Scientist: What surface does this minibinder cover on its target, calcium and integrin-binding family member 4 isoform B?

Colleague: A largely hydrophobic patch formed by several helices and loops, with charged residues around its rim. Every structure and outcome here is computed, so each verdict reflects a prediction and has no assay behind it.

Scientist: The target sequence is: MPRKRRWQPGKLSALTFLTKKEIIRIQRTFQSFCPEEKDYREEKLTSKQMCSWPELKVNPFRDRICKVFSCDGTFSFEDVLGMASIFSDRASPRLKAEYAFYIYDLNEDGFIDKEDLQSIIRRLLNTEYLKKEDLIALTTRILGEADLIQDNMLSLAEFEHAMSKSPDFLHSFRIRF

The starting binder, 74 residues long, is: DKRFDRLKKLLDEFKEIMGGEAKSVVEKLEEKYEELKKEYEEAKKKGESEKKLNLFNIKIAFFFFILYLVVKRR

Predicted starting complex, target first:
């Protein structure tokens, strides 16, 4: 289970799913973070800058999204296009499920465990007031229903299998940059 | 957009499966579902831009993720 599930700059350069209009819009926002005298194609955004991107700023998972898609904590223009491609309407169900898994694997150990699920649920509910025993009961039920390998964890394969059968999840897992 | 109708059905099945377990979390999930649905419908009626409606998509996906794992894996 690799610890380095970060986006690699060259892997999606041939696979962008964005229209020319979308790419130009992304380019304009990327350039707004760059010094005017610099060629934006040679610049990189920090994760702080990327988390300030309007479409990510309000996302409760913006920190995870930035970590998954960055290259050593920064974003080239190509990295941003790759990220936008995954969140587009045109990315395959398998790709969306794979990157959703990486975003939800908060401790980056290759599995979604109870602690990951508890944190994910807290982010969705935007509260720390949940009774811990109730949160444990729910996360235990989620993992038990998922037919996990006796270690109470979801593997990538198990997650992909479950979520690829949910068109509503995949259709909702999008951001238009 | 029929996702909220389908999400409501999924939430109702989820509650039946939980059978009273994890009550505080289940109630909070219901509250957040109703809040999200109301906010989305209000934003849509005001003619909010597609970009502002994007804010709801990730939360909706999240609801499907949590509920689907309990309901559809059975």
């Amino acid at each position: 289970m690799p610890r380095k599930r970060r986006w690699q700059p060259g892997k999606l350069s041939a696979l962008t799913f964005l229209t020319k209009k979308e790419i130009i819009r992304i380019q304009r926002t990327f350039q707004s973070f760059c010094p005017e005298e610099k060629d934006y194609r040679e610049e990189k955004l920090t994760s702080k800058q990327m988390c300030s991107w309007p479409e990510l700023k309000v996302n409760p998972f913006r920190d995870r999204i930035c970590k998954v898609f960055s290259c050593d904590g920064t974003f080239s223009f190509e990295d941003v296009l790759g990220m936008a491609s995954i969140f587009s309407d045109r990315a395959s169900p398998r790709l969306k499920a794979e990157y959703a898994f990486y975003i939800y694997d908060l401790n980056e150990d290759g599995f979604i465990d109870k602690e990951d699920l508890q944190s994910i649920i807290r982010r969705l509910l935007n509260t720390e007031y949940l009774k811990k025993e109730d949160l444990i009961a729910l996360t235990t039920r989620i993992l038990g229903e998922a037919d996990l390998i006796q270690d109470n964890m979801l593997s990538l394969a198990e997650f992909e299998h479950a979520m690829s059968k949910s068109p509503d999840f995949l259709h909702s897992f999008r951001i238009r940059f | 957009d029929k996702r909220f109708d389908r999400l409501k059905k999924l939430l109702d099945e989820f509650k039946e499966i939980m059978g009273g377990e994890a009550k505080s979390v289940v109630e909070k999930l219901e509250e957040k579902y109703e809040e999200l649905k109301k906010e989305y419908e209000e934003a849509k009626k005001k003619g909010e831009s597609e970009k502002k409606l994007n804010l709801f998509n990730i939360k909706i996906a999240f609801f499907f993720f949590i509920l689907y794992l309990v309901v559809k894996r059975r």

How do they fit together?

Colleague: The binder's third helix lies across the patch, presenting Ile58, Phe62, Phe65, Ile66 and Leu69. Its first two helices cover one flank, around the target's Leu125, Asp134 and Leu138.

Scientist: What happens with A22R+L55W, in the binder's first loop and third helix?

Colleague: That design scores far below the start. Binder Ala22 sits against the target's Asp134 and Leu138, whereas arginine meets Ala137 instead, and neighboring Glu21 loses its salt bridge to target Arg141. Trp55 keeps leucine's contact with target Val58 and adds Asn59 and Pro60. Crowding at the loop is a plausible cause, but either edit could be responsible.

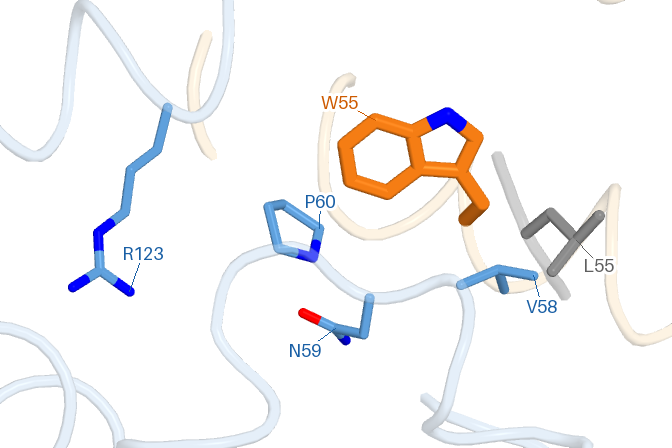
L55W beside target Val58, Asn59 and Pro60, with the old side chain gray, the new one orange and target residues blue. In every panel, a dashed line is a polar contact in that particular model; the text counts only contacts that most of the models share.

Scientist: And F64W+R73Y, in the third helix and the tail?

Colleague: The pair is predicted to be tolerated, with no gain. Tryptophan touches the same target residues as phenylalanine, Asp168 and Phe169. Tyr73 keeps arginine's contacts with target Glu145 and Ala146 and extends to His161 and Ala162. The wider coverage brings no net benefit, so the start remains the best design so far.

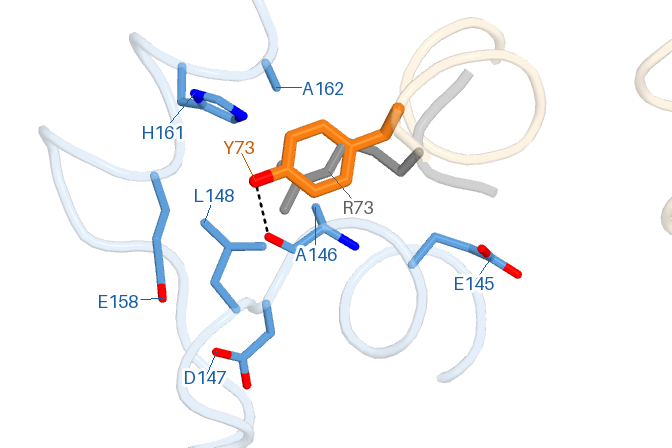
R73Y near target Glu145, Ala146, His161 and Ala162.

Scientist: How does E50Q+R74Y fare?

Colleague: It scores level with the start. Binder Glu50, in the third helix, has no consistent partner, while glutamine rests against target Arg176. At the binder's last position, arginine only grazes target Glu145 and tyrosine makes no lasting contact. Both sites seem peripheral.

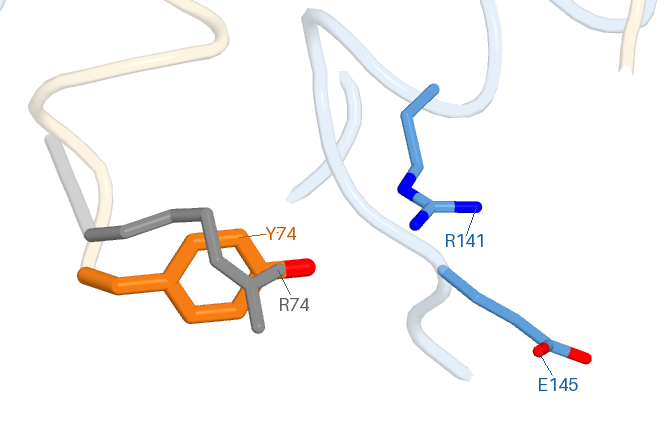
R74Y with target Arg141 and Glu145.

Scientist: What about R74L alone?

Colleague: The prediction is essentially unchanged. Leucine trades arginine's faint contact with target Glu145 for an equally faint one with Lys165. The terminal positive charge appears dispensable.

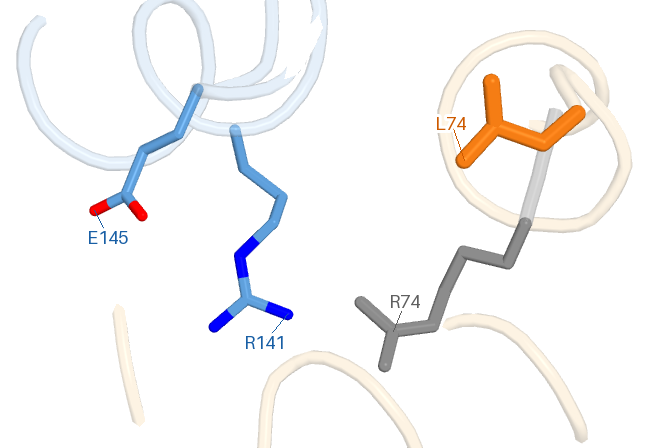
R74L with target Arg141 and Glu145.

Scientist: What does F62M+R73N do, in mid-helix and the tail?

Colleague: It is predicted to be advantageous and becomes the best design so far. Binder Phe62 contacts the target's Phe61, Tyr104, Ile120, Arg123 and Leu124. Methionine gives up Tyr104 and Ile120 and picks up Pro60. Asn73 stays beside target Glu145 but leaves Ala146. A flexible chain may fit more easily than a rigid ring at 62, though this design cannot separate the edits. Both carry forward.

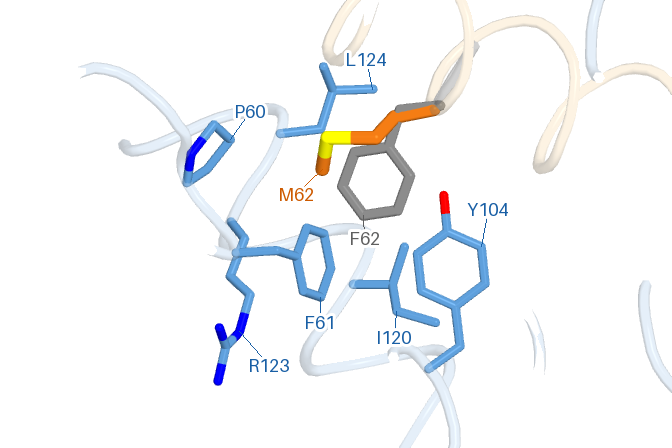
F62M among target Pro60, Phe61, Tyr104, Ile120, Arg123 and Leu124.

Scientist: Building on that, what about N57D in the third helix?

Colleague: It scores about the same as the best design so far. Binder Asn57 only brushes target Ser172 and Arg174. Aspartate settles against both and forms a salt bridge with the arginine. The charges match, but water competes for such pairs at an interface's edge, which may explain the lack of gain.

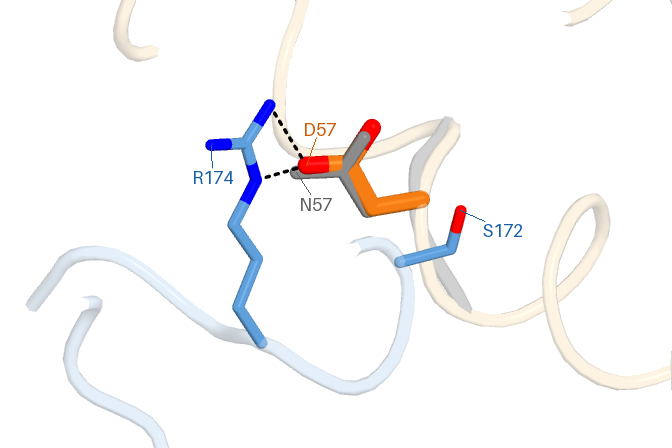
N57D beside target Ser172 and Arg174.

Scientist: And E48D+Y68T?

Colleague: These edits are predicted to be tolerated, without improvement. Neither acid at binder position 48 engages the target. In the third helix, Tyr68 lies against target Lys165 and Ser166, while threonine touches Met163 and hydrogen-bonds to Ser166. A small polar side chain can apparently stand in for the ring.

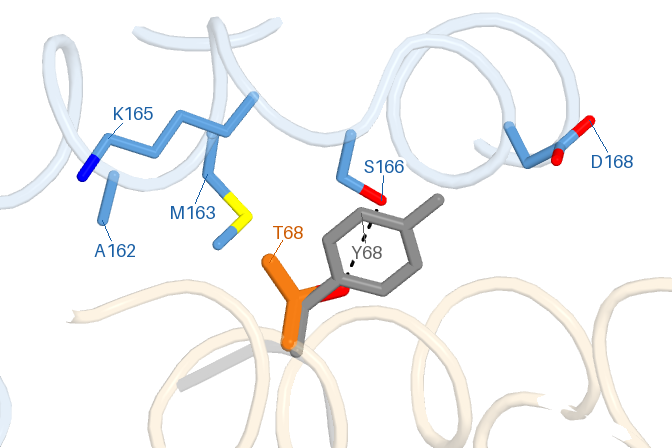
Y68T near target Met163, Lys165 and Ser166.

Scientist: What comes of M62A?

Colleague: It scores above the best design so far and replaces it. Methionine contacts target Pro60, Phe61, Arg123 and Leu124, and alanine retains only Phe61. Binder Ile58 now reaches that phenylalanine too. This is a single edit, so the gain belongs to position 62. My inference is that less bulk lets the helix seat more comfortably, and alanine also favors helical structure.

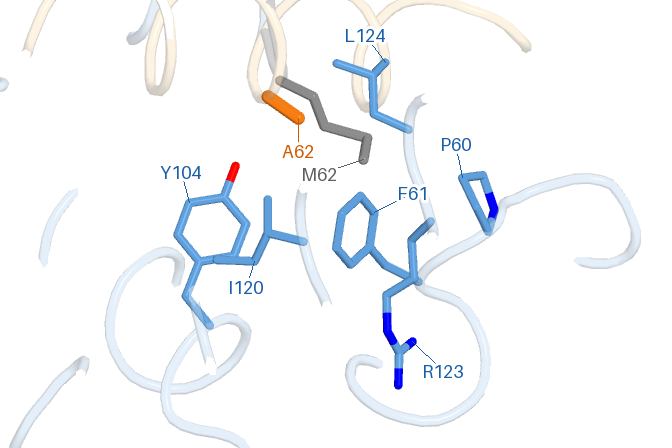
M62A with target Pro60, Phe61, Arg123 and Leu124.

Scientist: With Ala62 in place, how about E42D in the second helix?

Colleague: The design scores no differently. Neither glutamate nor aspartate holds a contact with the target, and the charge is conserved, so the interface has little reason to respond.

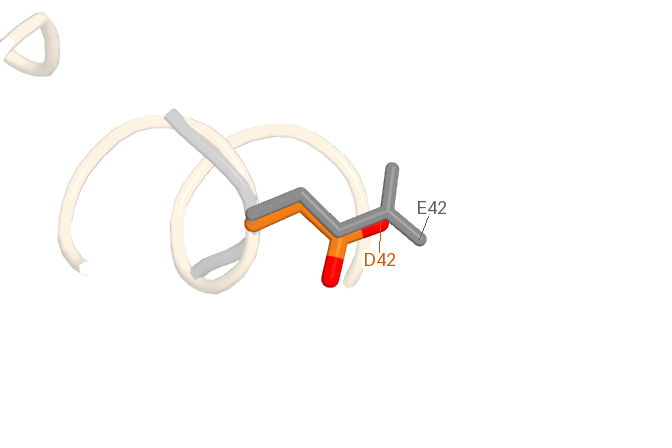
E42D, with no target residue close enough to be drawn.

Scientist: What is the outcome of N57Q+A62L?

Colleague: It is predicted to be damaging. Binder Gln57 touches target Arg174, as asparagine does. Leu62 reaches past target Phe61 to Tyr104 and Leu124, while binder Ile58 loses target Phe61 and binder Lys59 loses target Pro60. Branched bulk at 62 may displace the helix. That would fit the phenylalanine, methionine and alanine results, although a contribution from glutamine cannot be excluded.

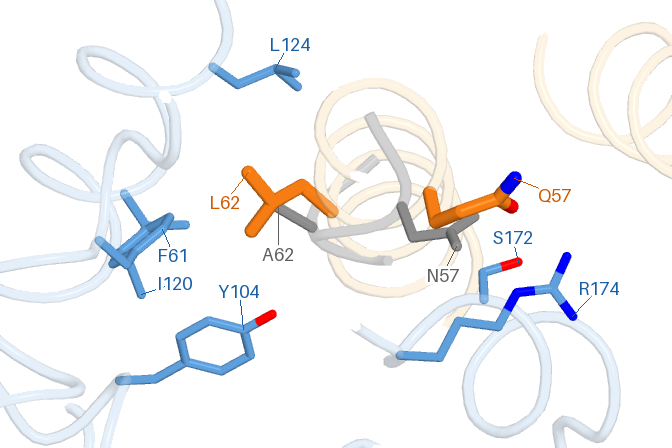
A62L and N57Q with target Phe61, Tyr104, Leu124 and Arg174.

Scientist: And N57D+I58A, side by side in the third helix?

Colleague: Together they score on a par with the best design so far. Binder Asp57 again pairs with target Arg174. Ile58 nestles among the target's Asn59, Phe61, Phe87, Phe173 and Ile175, whereas alanine makes only glancing contacts. Binder Glu50 also gains a salt bridge to target Arg176. The polar gains might offset the lost packing, or Ile58 may matter less than its contacts suggest.

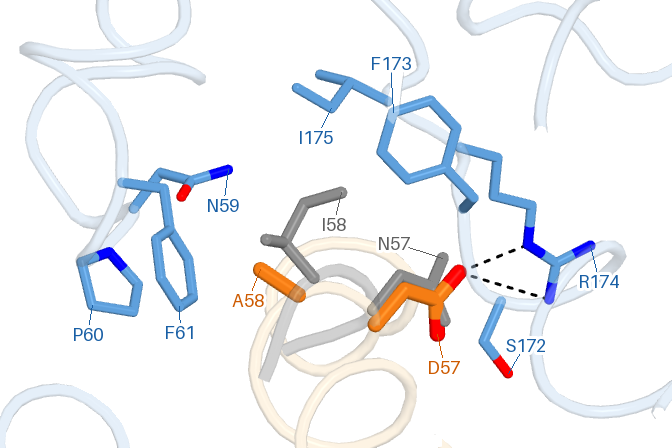
I58A and N57D near target Asn59, Phe61, Phe173, Arg174 and Ile175.

Scientist: Does F63L change anything?

Colleague: It is predicted to be neutral. Either side chain at this third-helix position rests on target Leu124, and binder Ala62 now touches that leucine as well. Hydrophobic contact seems sufficient here, with no need for a ring.

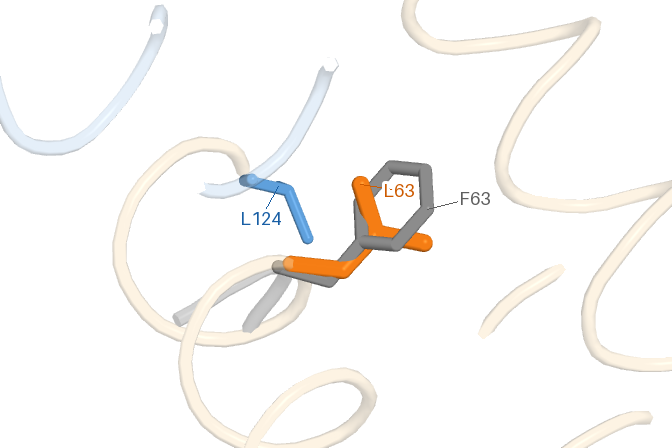
F63L next to target Leu124.

Scientist: What about K72I in the tail?

Colleague: That design roughly ties with the best design so far. Binder Lys72 has no regular partner. Isoleucine meets target Glu145 and Ala162, and binder Asn73 gains a hydrogen bond to the Glu145 backbone. These additions leave the result unmoved, perhaps because they sit on the fringe.

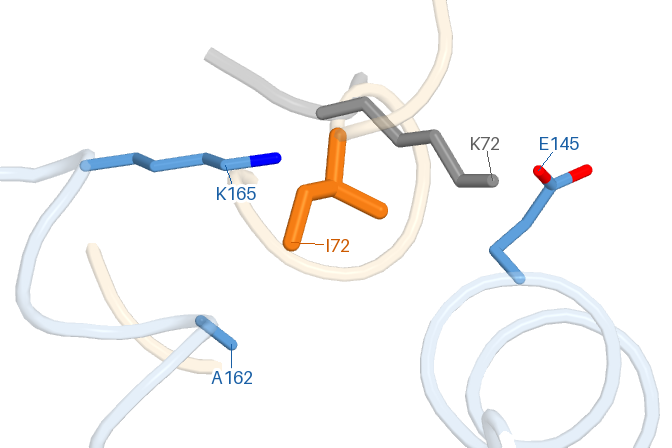
K72I near target Glu145, Ala162 and Lys165.

Scientist: And R6H, in the first helix?

Colleague: Histidine is predicted to be tolerated, though no better. Binder Arg6 forms a salt bridge with target Asp168, and histidine keeps that partner through a hydrogen bond. A full positive charge seems unnecessary.

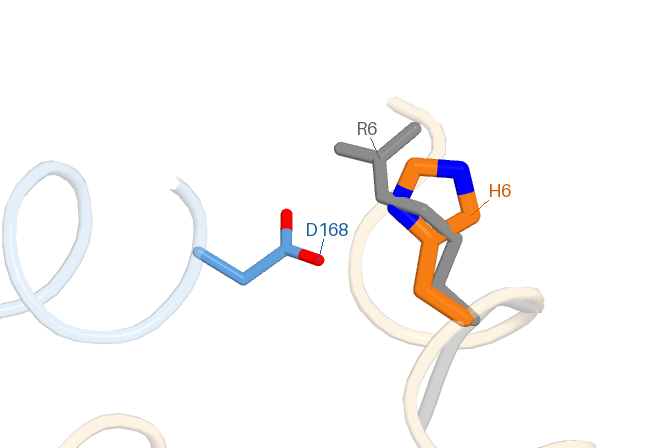
R6H beside target Asp168.

Scientist: How does K28L+F65Y turn out, in the second and third helices?

Colleague: It scores below the best design so far. Binder Leu28 keeps lysine's contacts with target Leu125 and Leu130 and adds Thr127. Phe65 is surrounded by the target's Tyr104, Leu117, Phe159, Met163 and Phe169, and tyrosine keeps these and adds Ile120. Its hydroxyl enters a mostly nonpolar pocket with no evident hydrogen-bond partner. That is my suspect, but neither edit appears alone.

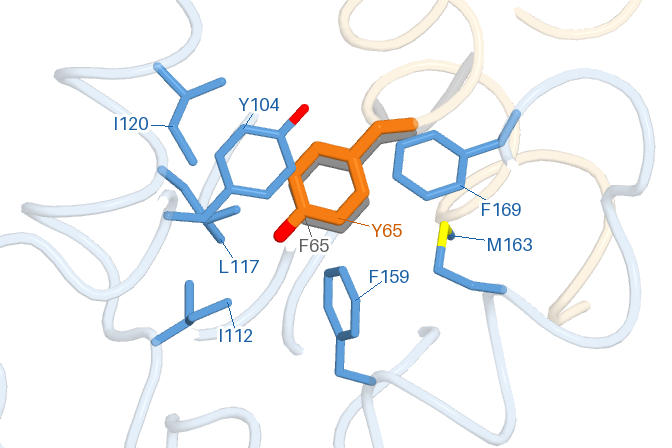
F65Y among target Tyr104, Leu117, Ile120, Phe159, Met163 and Phe169.

Scientist: What does N57D do alone, now that the binder carries Ala62?

Colleague: Again it scores about level. Where asparagine simply touches target Arg174, aspartate forms a salt bridge and also contacts Ser172. The pairing recurs with either methionine or alanine at 62, without a predicted advantage.

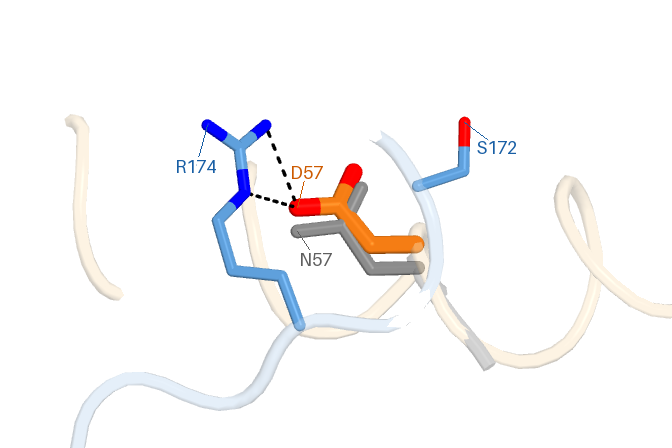
N57D with target Ser172 and Arg174.

Scientist: And L69V, late in the third helix?

Colleague: The edit is predicted to be tolerated, with no advantage. Binder Leu69 spans target Ile142 and Met163. The shorter valine keeps Ile142 and exchanges Met163 for Ala146, so this site appears to accept either aliphatic shape.

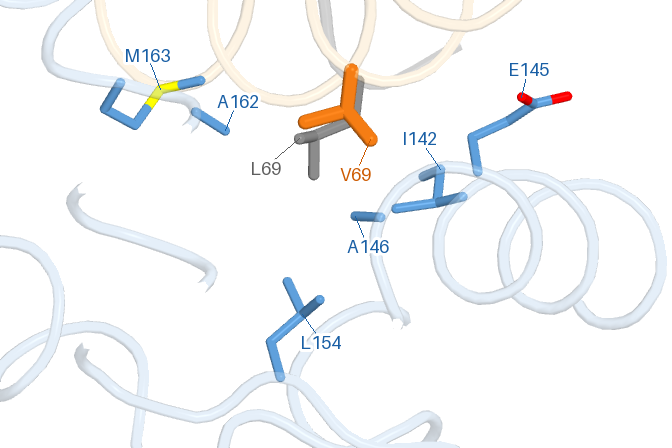
L69V near target Ile142, Ala146 and Met163.

Scientist: Which design is best overall?

Colleague: The one carrying F62A+R73N relative to the start. It scores above the starting design, and its interface is predicted with confidence. Its sequence is: DKRFDRLKKLLDEFKEIMGGEAKSVVEKLEEKYEELKKEYEEAKKKGESEKKLNLFNIKIAAFFFILYLVVKNR

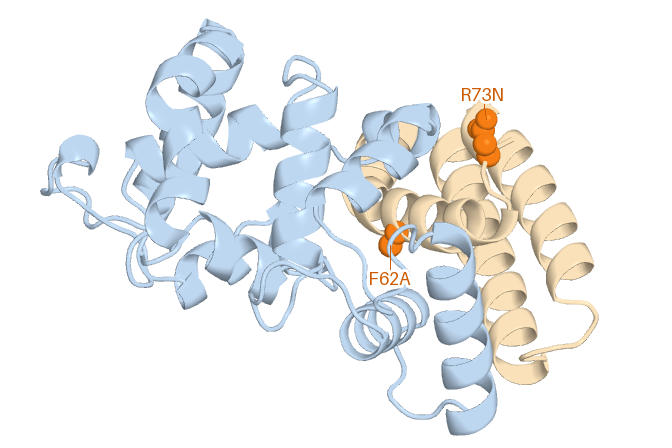
The whole final complex, with the target pale blue, the binder pale orange and the side chains that differ from the start as orange spheres.

Scientist: So what does this target want from a binder?

Colleague: The predictions favor a hydrophobic helix face with a small residue at binder position 62, opposite target Phe61. Alanine there has the clearest support, while the contribution of Asn73 is unresolved.

In the modelled core, binder Phe65 fills the pocket by target Phe159, Met163 and Phe169, Ile66 meets target Ile121, and Ile58 covers target Phe87 and Phe173, though alanine at 58 is tolerated alongside Asp57. Position 63 accepts phenylalanine or leucine, and 69 leucine or valine. On the flank, binder Glu21 pairs with target Arg141 and Ser24 hydrogen-bonds to target Asp134, although neither is tested by an edit.

The predictions argue against bulk at 62 and, less certainly because the edits come in pairs, against large residues at 22 and 55, leucine at 28 and a hydroxyl at 65. An added salt bridge at 57 or more packing at 72 brings no predicted gain. Fit in the center appears to matter more than extra contacts around the rim.